The target is a phosphopantetheine-binding protein from Micromonosporaceae.

Target sequence: MIIESPVDTPSVPWHPRYEQVLREHLPDAAATLRGSDSLFDLGLDSFDMVELLVALEAAFGVIFPDETLTADTFATVGSLWAALAELLPTPPDGLADNSPPRADDRSGGR

Starting minibinder sequence: SNNEEEEEEEDEIMMKIKIEQLKNLIELAKLMIKSGPSYEEYQMFRKKVSDIFDPLLYLMDKQPGYAKEVIELMIEMVKVLNQ

Predicted structure:
Amino acid sequence: MIIESPVDTPSVPWHPRYEQVLREHLPDAAATLRGSDSLFDLGLDSFDMVELLVALEAAFGVIFPDETLTADTFATVGSLWAALAELLPTPPDGLADNSPPRADDRSGGR
Amino acid sequence: SNNEEEEEEEDEIMMKIKIEQLKNLIELAKLMIKSGPSYEEYQMFRKKVSDIFDPLLYLMDKQPGYAKEVIELMIEMVKVLNQ
Repeated sequence: MIIESPVDTPSVPWHPRYEQVLREHLPDAAATLRGSDSLFDLGLDSFDMVELLVALEAAFGVIFPDETLTADTFATVGSLWAALAELLPTPPDGLADNSPPRADDRSGGR
Repeated sequence: SNNEEEEEEEDEIMMKIKIEQLKNLIELAKLMIKSGPSYEEYQMFRKKVSDIFDPLLYLMDKQPGYAKEVIELMIEMVKVLNQ
């Protein structure tokens, strides 16, 4: 019999710290968050969303540009994460992929 | 034409009024926080803040030239209340 580990972490598209901060602002402890979950349906009002914005800026050391502060950005767990992720530094992976034969002409393209 | 110009003027006047209301509420928030509010006092004030945030967000869409100021004031309010 195969026994599955009880510590299996669900695969989510966001950084664990994003979920930690988000859950600090949710009125109830939801068992599982999905990217399609509406922030309003999770119980956040307009003040909660600005409070969450401030908390995320502090936790990640970023400032959301004014043009990103829209209803679409704050619609769901996934959309807010996507906007935050755009502000985070990418890993400095200069590692040559030995793989793709310049499927993109940006290879080595500085 | 005349109707569109009147709507824009009315929206701008309302935006300016709401901005001043938010500025005044921020000063009241500072006084309340310094006094050490009870949980109930904090929650009642927070509800009042939510009631002004909603129309400001709507007006920001109509008056995008004020969006930066409104957002900065909303952030200031949240920071005051979370001291």

All structures and outcomes here are computed, so each verdict reflects a predicted interface and not a measured affinity.

## Variant 1: Arg46 to Tyr

Replacing the binder's Arg46 with Tyr gives a large predicted loss against the starting design, which remains the incumbent. From helix 2, the arginine forms salt bridges with the target's Asp45 and Asp48 and rests against its Phe47. With tyrosine, no reliable complex emerges. Losing a positive charge beside two carboxylates is the likely cause.

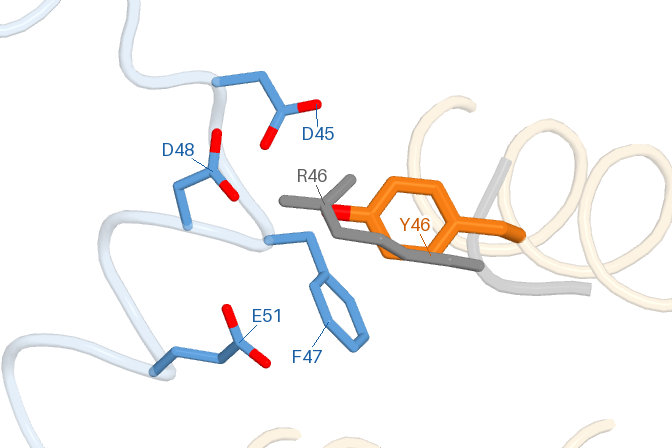
Arg46 to Tyr near the target's Asp45, Phe47, Asp48 and Glu51, with the old side chain gray, the new one orange and target residues blue. Throughout, dashed lines are the polar contacts of just the one model drawn; a bond that most other predictions lack is treated as absent in the text.

## Variant 2: Ser50 to Asn

Changing Ser50 to Asn, also in helix 2, is expected to help. Serine makes a hydrogen bond to the target's Asp45. Asparagine instead lies against Asp45 and Phe47 and hydrogen-bonds to the target backbone at Ser46 and Phe47. Its longer amide side chain probably reaches backbone groups that serine cannot. This variant becomes the incumbent.

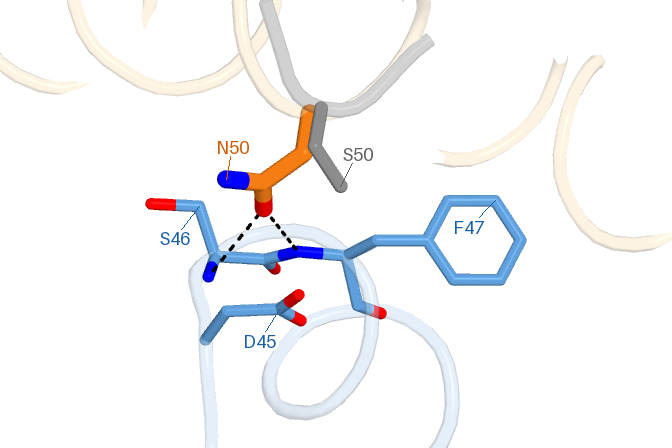
Ser50 to Asn, with the target's Asp45, Ser46 and Phe47.

## Variant 3: Asp61 to Glu, Ala67 to Phe

Together, Asp61 to Glu in helix 2 and Ala67 to Phe in helix 3 come out behind in the prediction. Neither original residue has a lasting target contact, nor does Glu61. Phe67 reaches the target's Leu69, and the binder's Lys68 gains a salt bridge to the target's Asp66. However, the binder's Asn50 and Phe53 lose part of their hold on the target's Asp45 to Phe47 stretch. That trade may explain the loss, though neither substitution can be singled out.

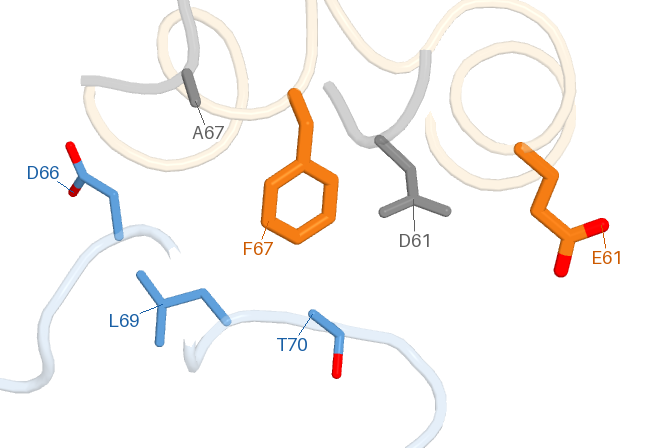
Ala67 to Phe and Asp61 to Glu, with the target's Asp66, Leu69 and Thr70.

## Variant 4: Val49 to Pro, Asn82 to Tyr

The calculation strongly disfavors Val49 to Pro combined with Asn82 to Tyr. In the incumbent, Val49 touches the target's Phe47, while Asn82, in helix 3, hydrogen-bonds to the target's Glu51. The variant has no dependable placement. Proline could distort helix 2, and tyrosine may be too large to keep the hydrogen bond; either might be responsible.

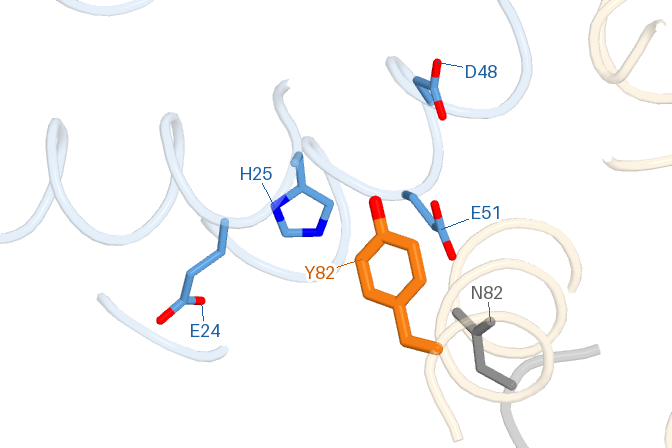
Asn82 to Tyr, with the variant laid onto the earlier pose near the target's Glu24, His25, Asp48 and Glu51.

## Variant 5: Met74 to Ala

Trimming Met74 to Ala leaves the prediction about level. Both side chains contact the target's Val50 from helix 3, and the variant adds a salt bridge between the binder's Lys68 and the target's Asp66. Methionine's extra length appears dispensable, but without a gain the incumbent keeps Met74.

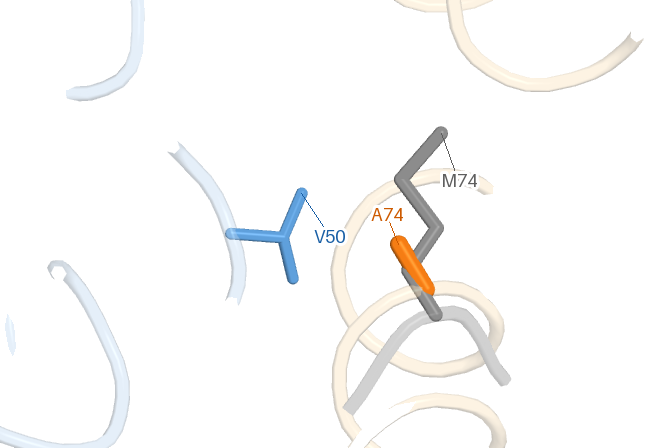
Met74 to Ala beside the target's Val50.

## Variant 6: Ile75 to Leu, Leu81 to Arg

With Ile75 changed to Leu and Leu81 to Arg, the binder underperforms badly in silico. These helix 3 residues originally meet the target's Val54 and Phe47, respectively, and the new complex is too uncertain to interpret. Leucine branches differently from isoleucine, and arginine brings a long, charged chain to an aromatic contact, but their effects cannot be separated.

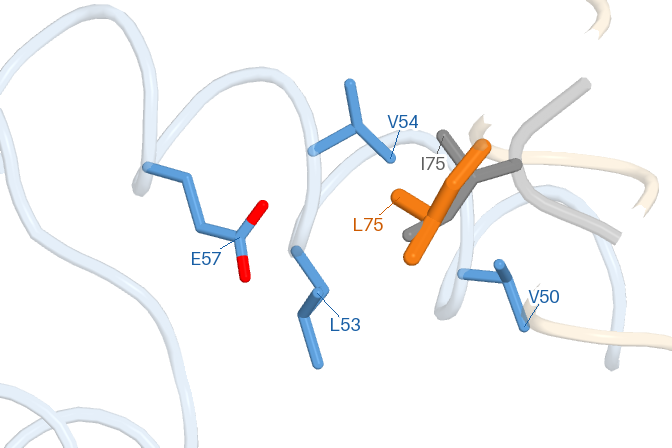
Ile75 to Leu, with the target's Val50, Leu53, Val54 and Glu57.

## Variant 7: Asn50 to Tyr

Swapping Asn50 for Tyr is expected to hurt considerably. Asparagine fits close to the target backbone at Ser46 and Phe47, whereas the tyrosine variant finds no convincing pose. An aromatic ring is probably too bulky here and cannot reproduce the amide's hydrogen bonds.

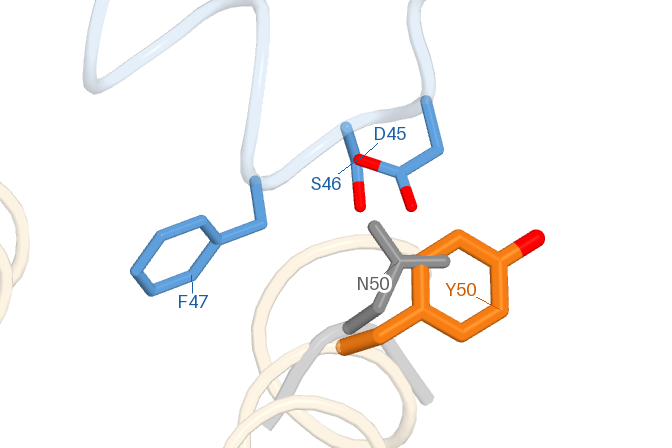
Asn50 to Tyr, with the target's Asp45, Ser46 and Phe47.

## Variant 8: Phe53 to Trp, Ile75 to Phe

Enlarging Phe53 to Trp and Ile75 to Phe brings a steep predicted loss. Phe53, in helix 2, covers the target's Ser46, Phe47 and Val50, and Ile75 meets its Val54. No trustworthy arrangement survives the pair. Both substitutions are hydrophobic, so crowding at one or both sites is a plausible explanation.

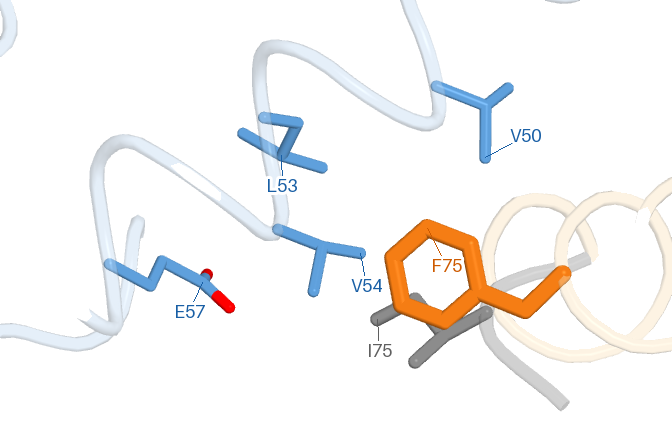
Ile75 to Phe, with the target's Val50, Leu53, Val54 and Glu57.

## Variant 9: Asp54 to Leu

Asp54 to Leu falls far behind the incumbent in the prediction. The aspartate, in helix 2, hydrogen-bonds to the target's Ser46. Leucine has a similar shape but no side-chain acceptor, and the model no longer places the binder with confidence. This suggests that the polar contact is an important anchor.

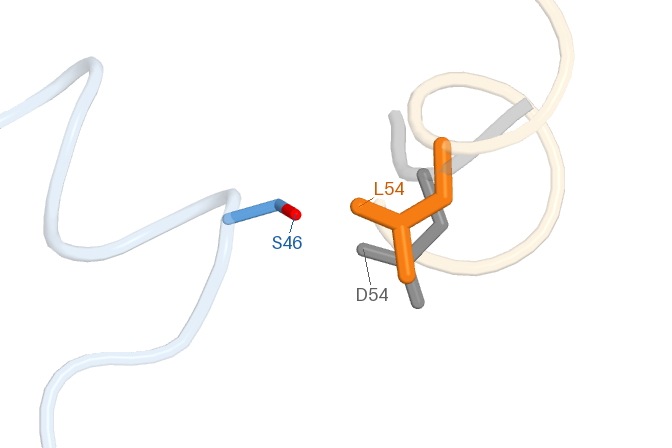
Asp54 to Leu beside the target's Ser46, with the variant laid onto the earlier pose.

## Variant 10: Asn50 to Ser, Ile71 to Leu

Pairing Asn50 to Ser with Ile71 to Leu is heavily disfavored by the calculation. Serine recovers its hydrogen bond to the target's Asp45 but gives up asparagine's backbone bonds. In helix 3, Leu71 keeps isoleucine's contact with the target's Leu69 and adds one with Asp66. Undoing the earlier gain at position 50 probably accounts for some of the loss, and leucine may contribute too.

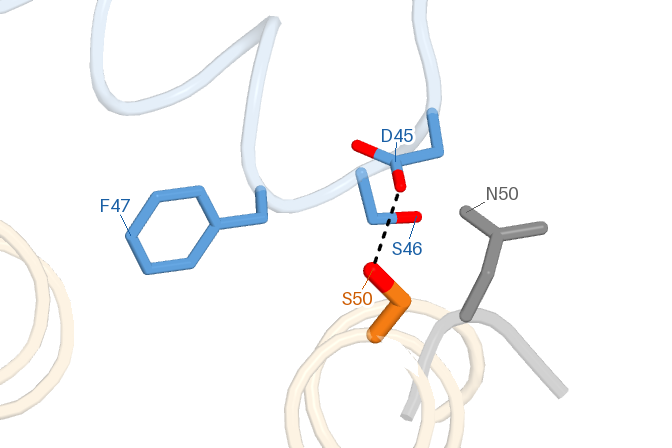
Asn50 to Ser, with the target's Asp45, Ser46 and Phe47.

## Variant 11: Ala67 to Val, Ile71 to Ala

Ala67 to Val with Ile71 to Ala outperforms the incumbent in silico by a wide margin. Val67 reaches the target's Asp66 and Glu67, where alanine made no steady contact. Position 71 exchanges the target's Leu69 for Asp66, and the binder's Leu57 now touches the target's Met49. Shifting bulk along helix 3 may let it sit better, even though the binder's Glu72 ends up near the like-charged Asp66. The credit belongs to the pair, and both enter the new incumbent.

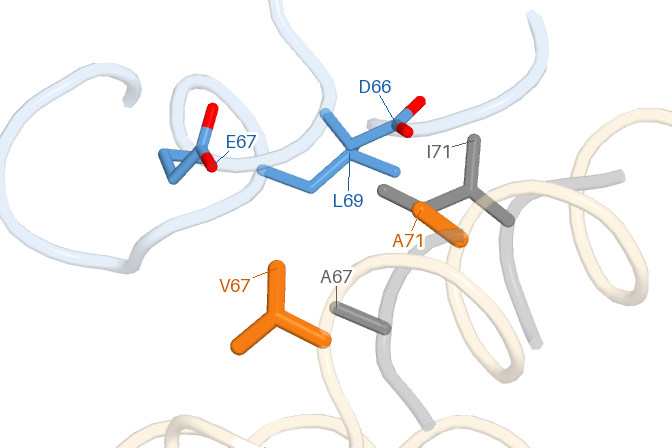
Ile71 to Ala and Ala67 to Val, with the target's Asp66, Glu67 and Leu69.

## Variant 12: Leu81 to Glu

Substituting Glu for Leu81 makes little predicted difference. Glutamate preserves the contact with the target's Phe47, while bringing its charge near the target's Glu51. Elsewhere contacts shuffle, with the binder's Leu57 moving from the target's Met49 to Leu69 and Thr70. Position 81 evidently need not be hydrophobic, but the incumbent retains leucine.

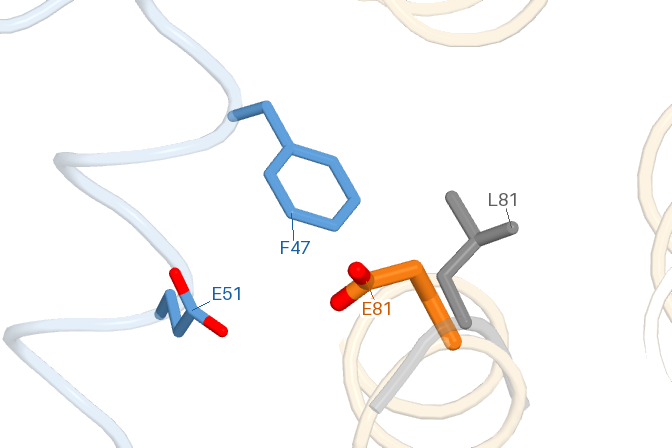
Leu81 to Glu near the target's Phe47 and Glu51, with the old binder laid onto the new pose.

## Variant 13: Ala71 to Leu

A large predicted loss follows from changing Ala71 to Leu. The residue now meets the target's Leu69 instead of Asp66. The binder's Lys68 picks up a contact with Asp66, but its Val67 loses the target's Glu67 and its Leu57 loses the target's Met49. This single substitution supports the idea that a small residue at 71 lets its neighbors settle against the target.

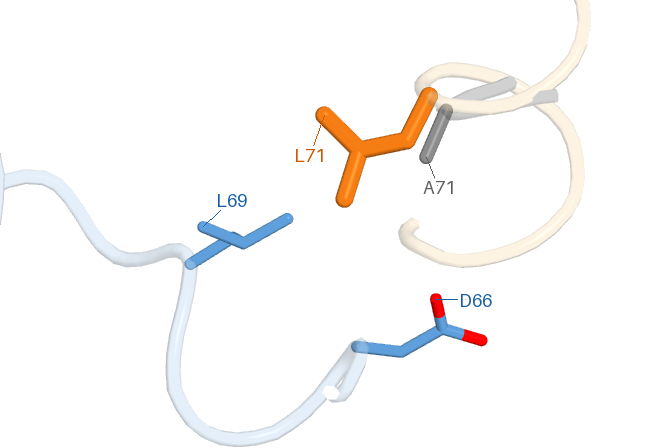
Ala71 to Leu, with the target's Asp66 and Leu69.

## Variant 14: Asn50 to Trp, Val67 to Tyr

Introducing Trp for Asn50 and Tyr for Val67 is expected to hurt severely. The incumbent uses these positions to engage the target's Asp45 to Phe47 stretch and its Asp66 and Glu67; the variant yields no credible docking. Tyrosine alone was already disfavored at 50, so tryptophan could be sufficient, leaving the effect of Tyr67 unknown.

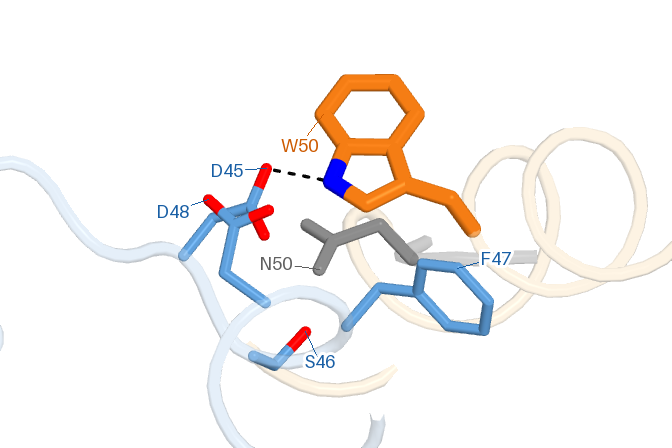
Asn50 to Trp, with the target's Asp45, Ser46, Phe47 and Asp48.

## Variant 15: Arg46 to Tyr

On the current incumbent, Arg46 to Tyr again underperforms sharply in silico. This time the complex can be interpreted: tyrosine keeps the contact with the target's Phe47 but loses the salt bridges to Asp45 and Asp48. A new bridge from the binder's Lys68 to the target's Asp66 does not compensate. Both tests point to arginine's charge as the useful feature.

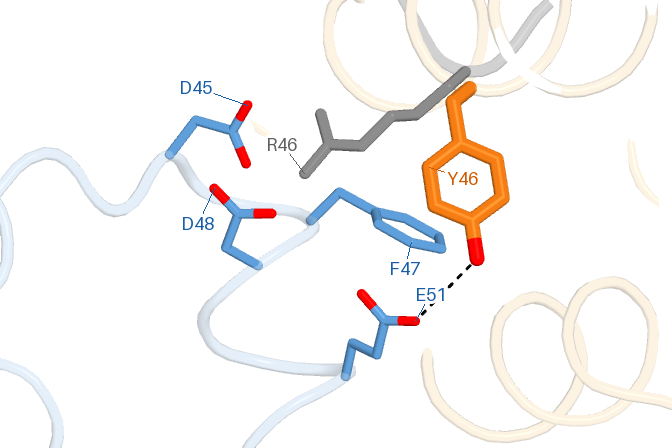
Arg46 to Tyr, with the target's Asp45, Phe47, Asp48 and Glu51.

## Variant 16: Leu57 to Ser

Shortening Leu57 to Ser, in helix 2, comes out well behind in the prediction. Leucine rests against the target's Ser46 and Met49, while serine holds no steady contact. The binder's Asn50 and Phe53 also lose contacts around the target's Ser46 and Phe47, despite some new polar interactions. Leucine's bulk probably steadies this part of the interface.

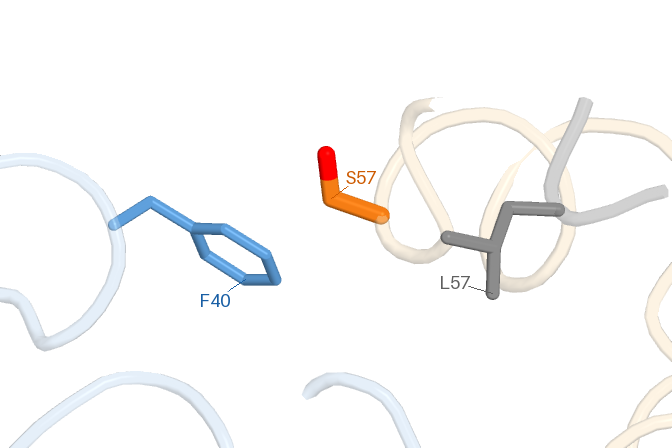
Leu57 to Ser with the target's Phe40, the old binder laid onto the new pose.

## What this target wants

The best design is variant 11, a large predicted gain over the start, carrying Ser50 to Asn, Ala67 to Val and Ile71 to Ala.

Final sequence: SNNEEEEEEEDEIMMKIKIEQLKNLIELAKLMIKSGPSYEEYQMFRKKVNDIFDPLLYLMDKQPGYVKEVAELMIEMVKVLNQ

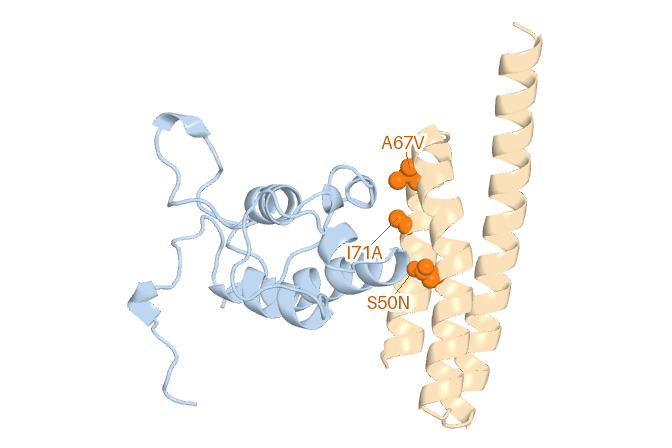
The final complex, with the target pale blue, the binder pale orange and side chains that differ from the start as orange spheres.

On binder helix 2, the predictions favor a positive Arg46 facing the target's Asp45 and Asp48, a compact Asn50 amide against the target backbone, and Asp54 as a hydrogen-bond partner for the target's Ser46. A hydrophobic Leu57 supports this cluster.

On helix 3, they favor Val67 paired with a small Ala71 near the target's Asp66. The binder's Val49, Phe53, Ile75 and Val78 cover the target's hydrophobic patch of Phe47, Val50, Leu53 and Val54, and its Asn82 bonds to the target's Glu51, though none of these was tested alone. Binder positions 74 and 81 are more forgiving, accepting alanine and glutamate respectively.

The calculations argue against tyrosine at binder position 46, aromatic bulk at 50, leucine at 54 or 71, and serine at 57. Every variant that introduced an aromatic ring or enlarged one fell behind, so the predictions favor precise polar contacts and a close fit over added bulk.